Student: What is the target, and where does the binder sit?

Tutor: It is a NUDIX hydrolase from Haloarculaceae. The binder, a nanobody, sits on a surface of helices, strands and loops. All structures and effects here are computed predictions, plausible but untested by experiment.

Student: The target sequence is: MYRSNAAARLRRHVGALLSDLAAEHGELEVVRRRWDADPASYDALAEAFEAFDVVGGATARVRDPEGRLLLVRRADGPWADPGDARRPGEDYRECARRAVREATGIAARLDDLTAVHVHVAEDPFDRPPLPDPALVFEATPQRGGAPTPVPGDGVTAADWFRPDDLPADLLYEDLRPAVPDVR

The starting nanobody, numbered sequentially rather than by an antibody scheme, is: DVQLVESGGGLVQPGGSLRLSCAASGRTDSIQLMGWFRQAPGKEREFIGAIAVSDGKTYYALSEKGRFTISRDNSKNTLYLQMNSLRPEDTAVYYCAALTILSYLPELRIYWGQGTLVTVSS

Modelled complex:
Amino acid sequence: MYRSNAAARLRRHVGALLSDLAAEHGELEVVRRRWDADPASYDALAEAFEAFDVVGGATARVRDPEGRLLLVRRADGPWADPGDARRPGEDYRECARRAVREATGIAARLDDLTAVHVHVAEDPFDRPPLPDPALVFEATPQRGGAPTPVPGDGVTAADWFRPDDLPADLLYEDLRPAVPDVR
Amino acid sequence: DVQLVESGGGLVQPGGSLRLSCAASGRTDSIQLMGWFRQAPGKEREFIGAIAVSDGKTYYALSEKGRFTISRDNSKNTLYLQMNSLRPEDTAVYYCAALTILSYLPELRIYWGQGTLVTVSS
Repeated sequence: MYRSNAAARLRRHVGALLSDLAAEHGELEVVRRRWDADPASYDALAEAFEAFDVVGGATARVRDPEGRLLLVRRADGPWADPGDARRPGEDYRECARRAVREATGIAARLDDLTAVHVHVAEDPFDRPPLPDPALVFEATPQRGGAPTPVPGDGVTAADWFRPDDLPADLLYEDLRPAVPDVR
Repeated sequence: DVQLVESGGGLVQPGGSLRLSCAASGRTDSIQLMGWFRQAPGKEREFIGAIAVSDGKTYYALSEKGRFTISRDNSKNTLYLQMNSLRPEDTAVYYCAALTILSYLPELRIYWGQGTLVTVSS
């Protein structure tokens, strides 16, 4: 009973968040990504919001002065931007900074919010879809250059990659740039 | 899978103290956040506070007035709730929960313990 009301509250909360972000950021890209969730994963989204005040998270696209991108990998999974779910009481900028530091040991300065990736959880019992927003920030290292990352917080590898030489196994292909101008 | 077992509940007089434990077993390396909740009869489950596994940072409900302290022993995978200055209004079933978060959906899961009853009565 309480869980069905939690899903509706979560949808309203995310709707308000997206509306507020759109009003604040004139060139914000919103990308919806379908997720076929099992019933436990679907339930966990609403329950994490209700129980822990966890809703969505943030990632940072950290670029060095030469345009290399900081990526992380967990176990034998795909390479991705550093990111994490938002903790209770944390705003999304704090979340992104923490995610970079915990995963790589690097302190990042956040720049623009340029995208929100809304993962839309659909379950096999045709319950209304649940949104899980991931705010995507552009960022640079606070220290100049490309500091050496030190994997942490369950990350097994972290490194800087040139845009024209990204790993083949990326979590999302939108990290790949257009045809590079230089070799 | 994660299993959670609470212990330490019981009868305590007003003004007393009690320490609850929550032992985690199974895939405990996937736990990111652990928390304490309570549910009094006829009321909704209430968040008390949580602790992040990676750095030990604690978070308490806004209504919490500092009588309760959350801590965790990493070596034993055990979460604690120290409750002081107990009042009859603290009578409830106390639950432990663990959130396993992987930054890349779909592997979000929440696990609950069975609960332990705390009764505050003279």

Would changing the binder by M34W/Y59R/S103G/L108F mature its affinity?

Tutor: No, predicted affinity erodes sharply. R59 loses tyrosine's hydrogen bond to target R87, and G103 loses serine's to the target G83 backbone. W34 finds no stable partner, while F108 meets target W35, L45 and D132. The whole binder shifts, and no single change can be blamed.

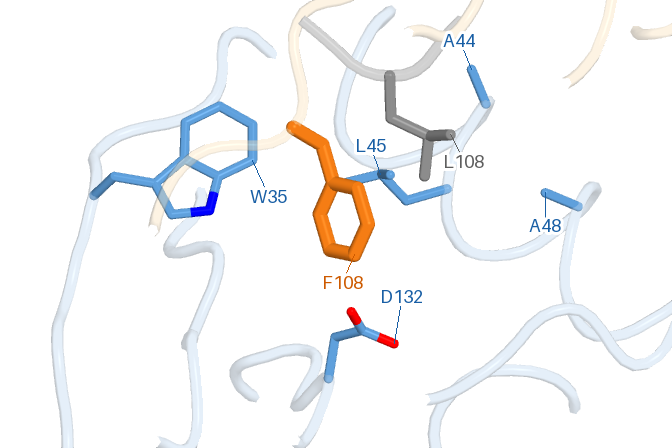
L108F near target W35, L45 and D132, with the old side chain gray, the new orange and target residues blue. Each close-up shows one of several predicted models, with close polar atoms joined by dashes; some don't hold up in repeat predictions, and the text doesn't count them.

Student: Does L33I enhance binding?

Tutor: No, it reduces predicted binding. This CDR1 residue keeps target F52 but loses P88, perhaps because isoleucine, branching closer to the backbone, cannot span both.

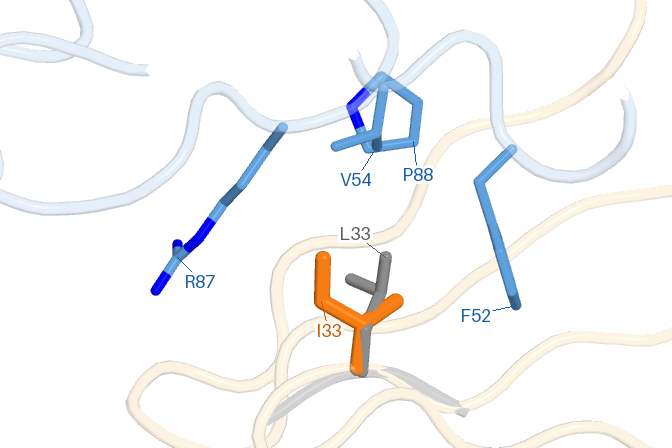
L33I beside target F52 and P88.

Student: Is Y59I/S103Q tighter or looser than the best design so far?

Tutor: Looser, in the model. I59 still touches target P88 but has no hydroxyl for R87. Q103 lies against target R74 and G83 without serine's hydrogen bond. Either lost bond could matter.

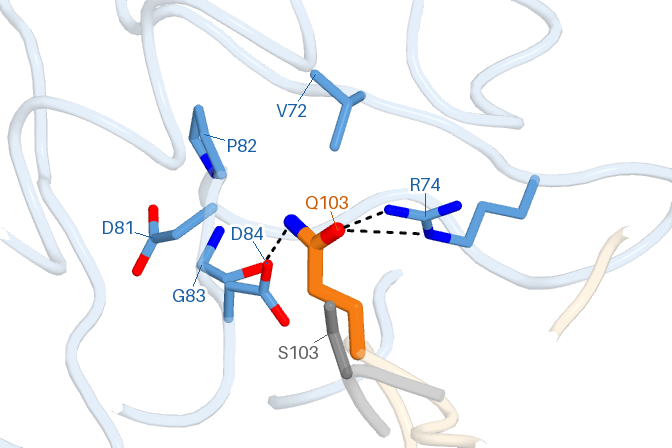
S103Q beside target R74 and G83.

Student: Would G35S count as affinity-maturing?

Tutor: No, expected affinity falls steeply, and the binder cannot be placed reliably. G35 grazes target F52, so having no side chain here probably leaves room for that ring.

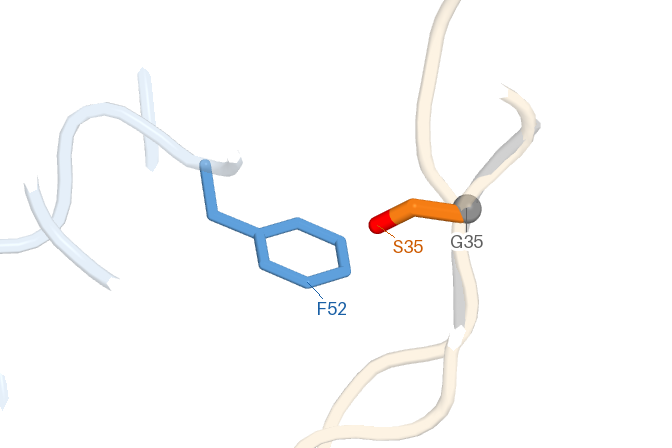
G35S near target F52, overlaid on the earlier pose.

Student: Does G35V/P106V improve binding?

Tutor: No, predicted binding is much weaker, again with no dependable pose. Crowding of target F52 would fit both serine and valine at 35, although replacing P106, which rests on target W35, may contribute.

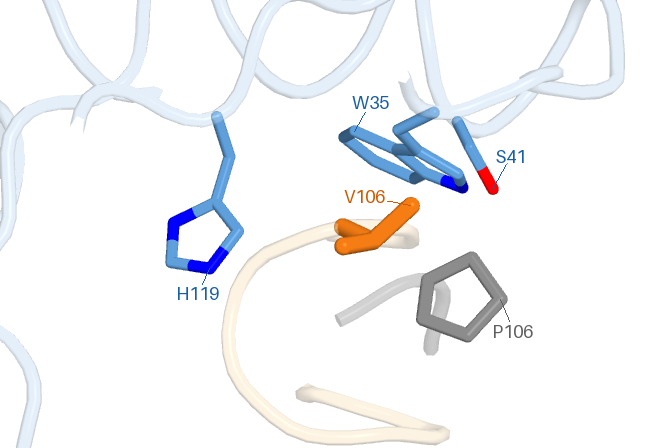
P106V near target W35 and H119, overlaid on the earlier pose.

Student: Is S54G/Y104D/L108F/R109S tighter or looser?

Tutor: Far looser, by prediction. It removes the groups that bond binder S54 to target R87 and E102, and binder R109 to target D38 and S41, along with the Y104 ring. The new placement is too uncertain to interpret.

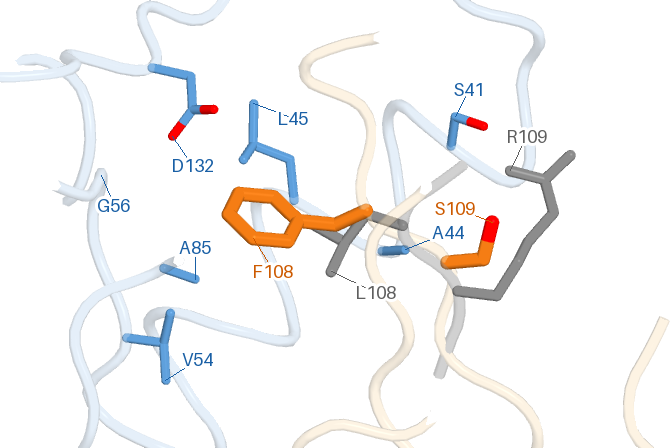
L108F/R109S near target S41, A44 and L45.

Student: Would D55R/L108Q mature affinity?

Tutor: No, computed affinity drops greatly, and no convincing pose emerges. The binder gives up its salt bridge to target R87, and polar glutamine replaces a leucine lying against the target's nonpolar A44, L45 and A48.

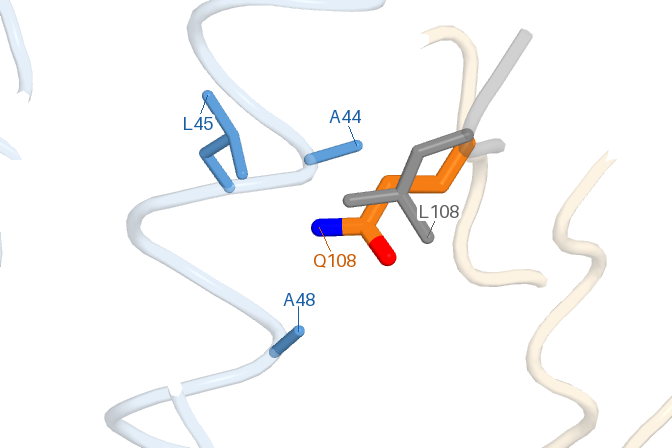
L108Q with target A44, L45 and A48.

Student: Does D55G/L108V enhance binding?

Tutor: No, modelled binding declines, though the binder stays docked. G55 cannot form the salt bridge, and the shorter V108 keeps target A44 and L45 but misses A48.

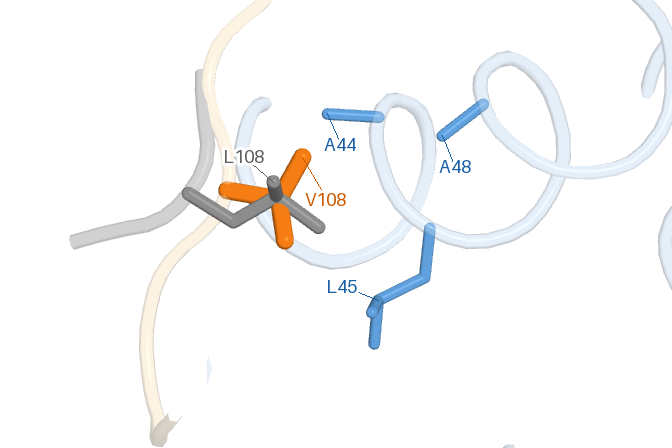
L108V with target A44, L45 and A48.

Student: Does L99G make a tighter or looser binder?

Tutor: A much looser one is predicted, with its position unresolved. L99 contacts target F52 and V54, so glycine probably leaves a hole in a hydrophobic cluster.

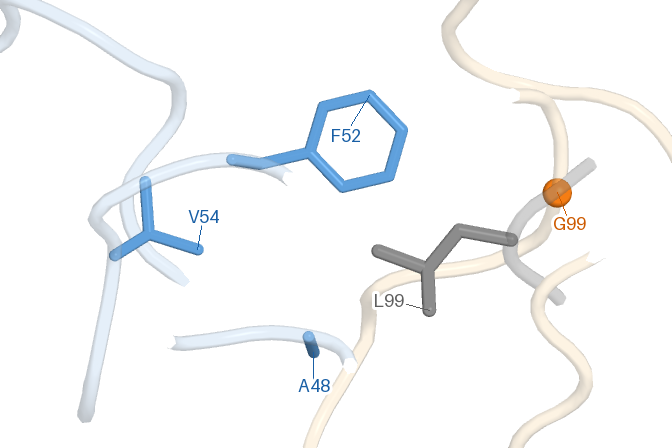
L99G near target A48, F52 and V54.

Student: Would D55R alone be affinity-maturing?

Tutor: No, even alone it severely erodes predicted affinity and leaves no trustworthy pose. Arginine likely turns attraction to target R87 into repulsion, which would explain why the variant with neutral G55 suffers less.

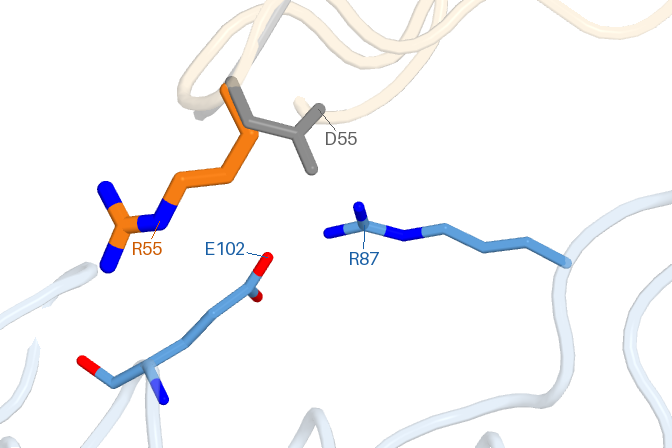
D55R with target R87 and E102.

Student: Does Y104W enhance binding?

Tutor: Yes, predicted binding improves, making this the best design so far. In CDR3, tyrosine touches target R74 and A80, whereas tryptophan touches V72, R74 and G83. Its broader ring plausibly covers this surface better.

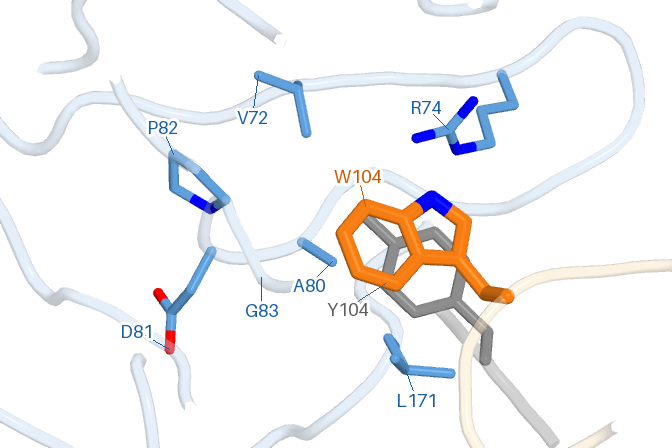
Y104W among target V72, R74, A80 and G83.

Student: With W104 carried forward, is M34T/P106V tighter or looser?

Tutor: Neither; expected affinity is about the same, so the changes are dropped. Binder position 34 only skims target F52 either way. V106 loses proline's contacts with target W35 and H119, possibly offset by binder L99 meeting target V54.

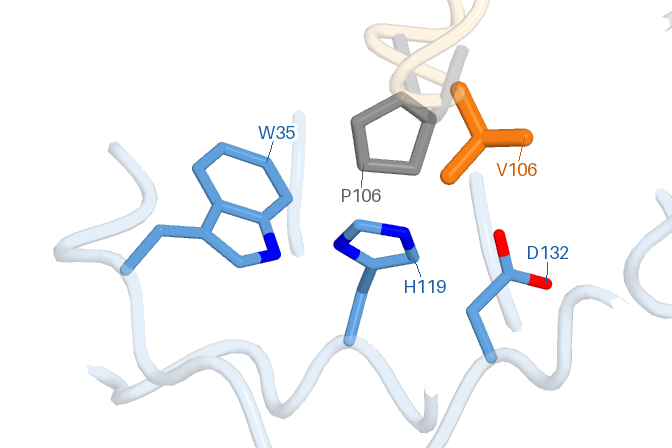
P106V near target W35, H119 and D132.

Student: Would L105P mature affinity?

Tutor: No, predicted affinity stays roughly flat, and leucine remains. Proline reaches target H119, where leucine in this design has no lasting contact, but binder W112 loses its packing against target E47.

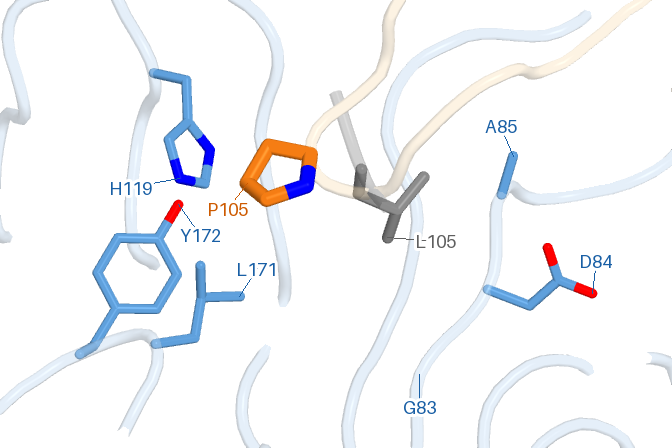
L105P near target H119, L171 and Y172.

Student: Does E107D/L108W strengthen binding?

Tutor: Yes, in the model, and both changes are kept. E107 only brushes target W35, while D107 rests against it and hydrogen-bonds to target S41. L108 here touches just target A44, while W108 reaches A48, V54 and A85, a nonpolar patch suited to a large ring. Either change could supply the gain.

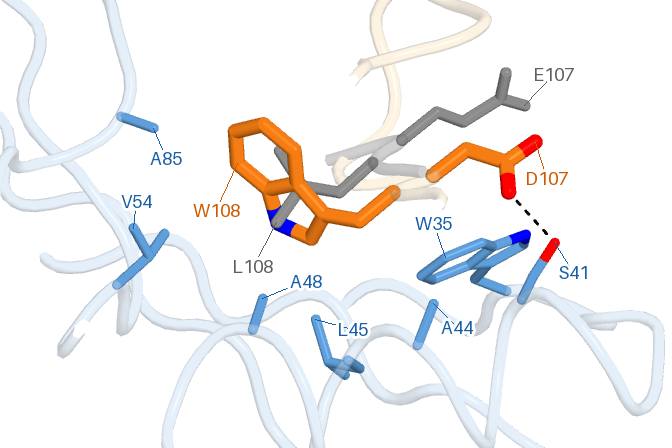
E107D/L108W among target W35, S41, A48, V54 and A85.

Student: Against that design, is D55G/Y59R/L99I/I110N tighter or looser?

Tutor: Much looser, by prediction, with no reliable placement. Target R87 loses its salt bridge and hydrogen bond partners at 55 and 59, and may face another positive charge. Packing by binder L99 and I110 may also suffer.

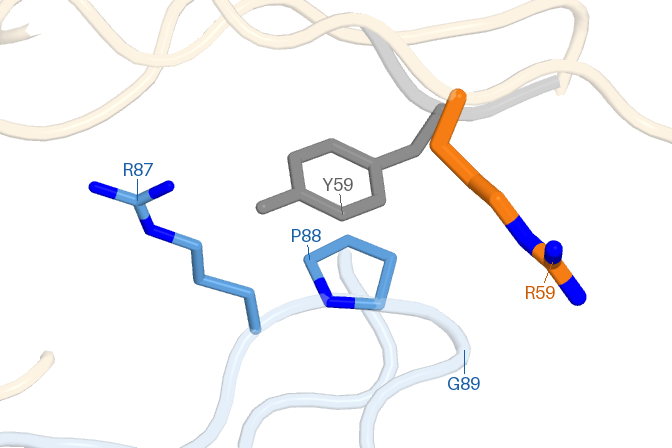
Y59R near target R87 and P88, overlaid on the earlier pose.

Student: Would D107V be an affinity-maturing change?

Tutor: No, it greatly erodes computed affinity. Valine touches target W35 and L45 but cannot hydrogen-bond to S41, and binder L99 loses target V54. This suggests that position 107 needs a polar or acidic side chain.

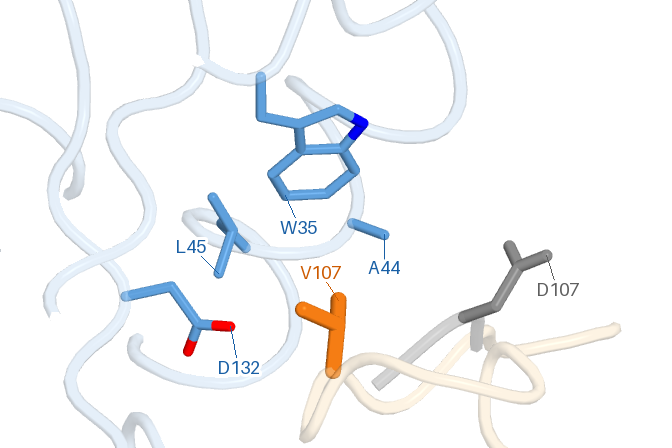
D107V near target W35 and L45, with the old binder overlaid on the new pose.

Student: Does A52I/L105P/P106F/I110F enhance binding?

Tutor: Yes, predicted binding improves, and all four are kept. I52 touches target R87 as alanine does, P105 gains target H119, and F106 retains target W35 and H119 but not D132. F110 extends isoleucine's contact with target E47 and A48 to A44, A51 and F52. Broader packing may outweigh the lost hydrogen bonds from binder S54 to target E102 and binder Y59 to target R87, but no single change earns the credit.

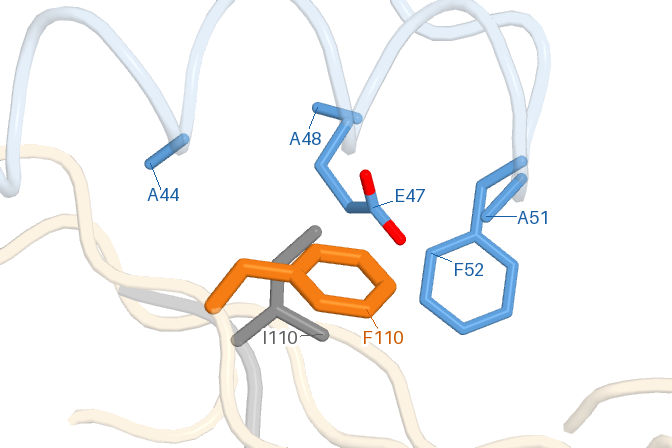
I110F against target A44, E47, A48, A51 and F52.

Student: Which design is best overall?

Tutor: That one, carrying A52I/Y104W/L105P/P106F/E107D/L108W/I110F. It has a confidently modelled interface and is predicted to bind far better than the start.

Its sequence is: DVQLVESGGGLVQPGGSLRLSCAASGRTDSIQLMGWFRQAPGKEREFIGAIIVSDGKTYYALSEKGRFTISRDNSKNTLYLQMNSLRPEDTAVYYCAALTILSWPFDWRFYWGQGTLVTVSS

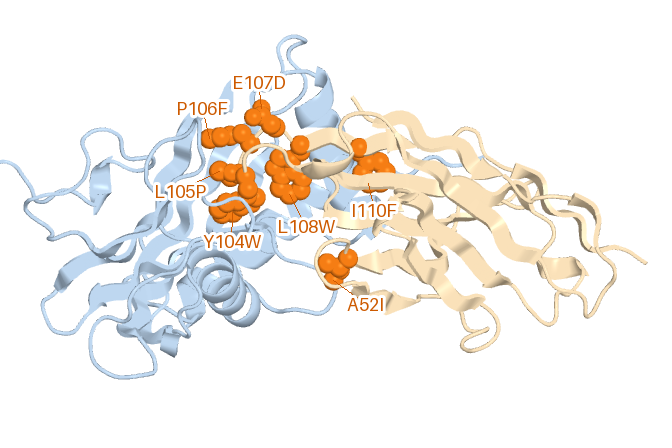
The final complex, with the target pale blue, the binder pale orange and changed side chains as orange spheres.

Student: So what does this target want from a binder?

Tutor: The predictions favor a hydrophobic cradle for target F52, including binder L33, F37 and L99, with G35 apparently leaving space. Around target R87, they favor acidic D55, hydrogen-bonding S54 and aromatic Y59.

In CDR3, they favor large aromatics: W104 over the target's strands, and W108 and F110 along its helix, though those two are supported only in combination with other changes. Beside them, they favor an acidic residue at 107 and retain R109, which pairs with target D38 and S41. Binder positions 105 and 106 appear more tolerant.

They argue against adding a side chain at 35, placing positive charge at 55, stripping L99 to glycine, or using isoleucine at 33 or valine at 107.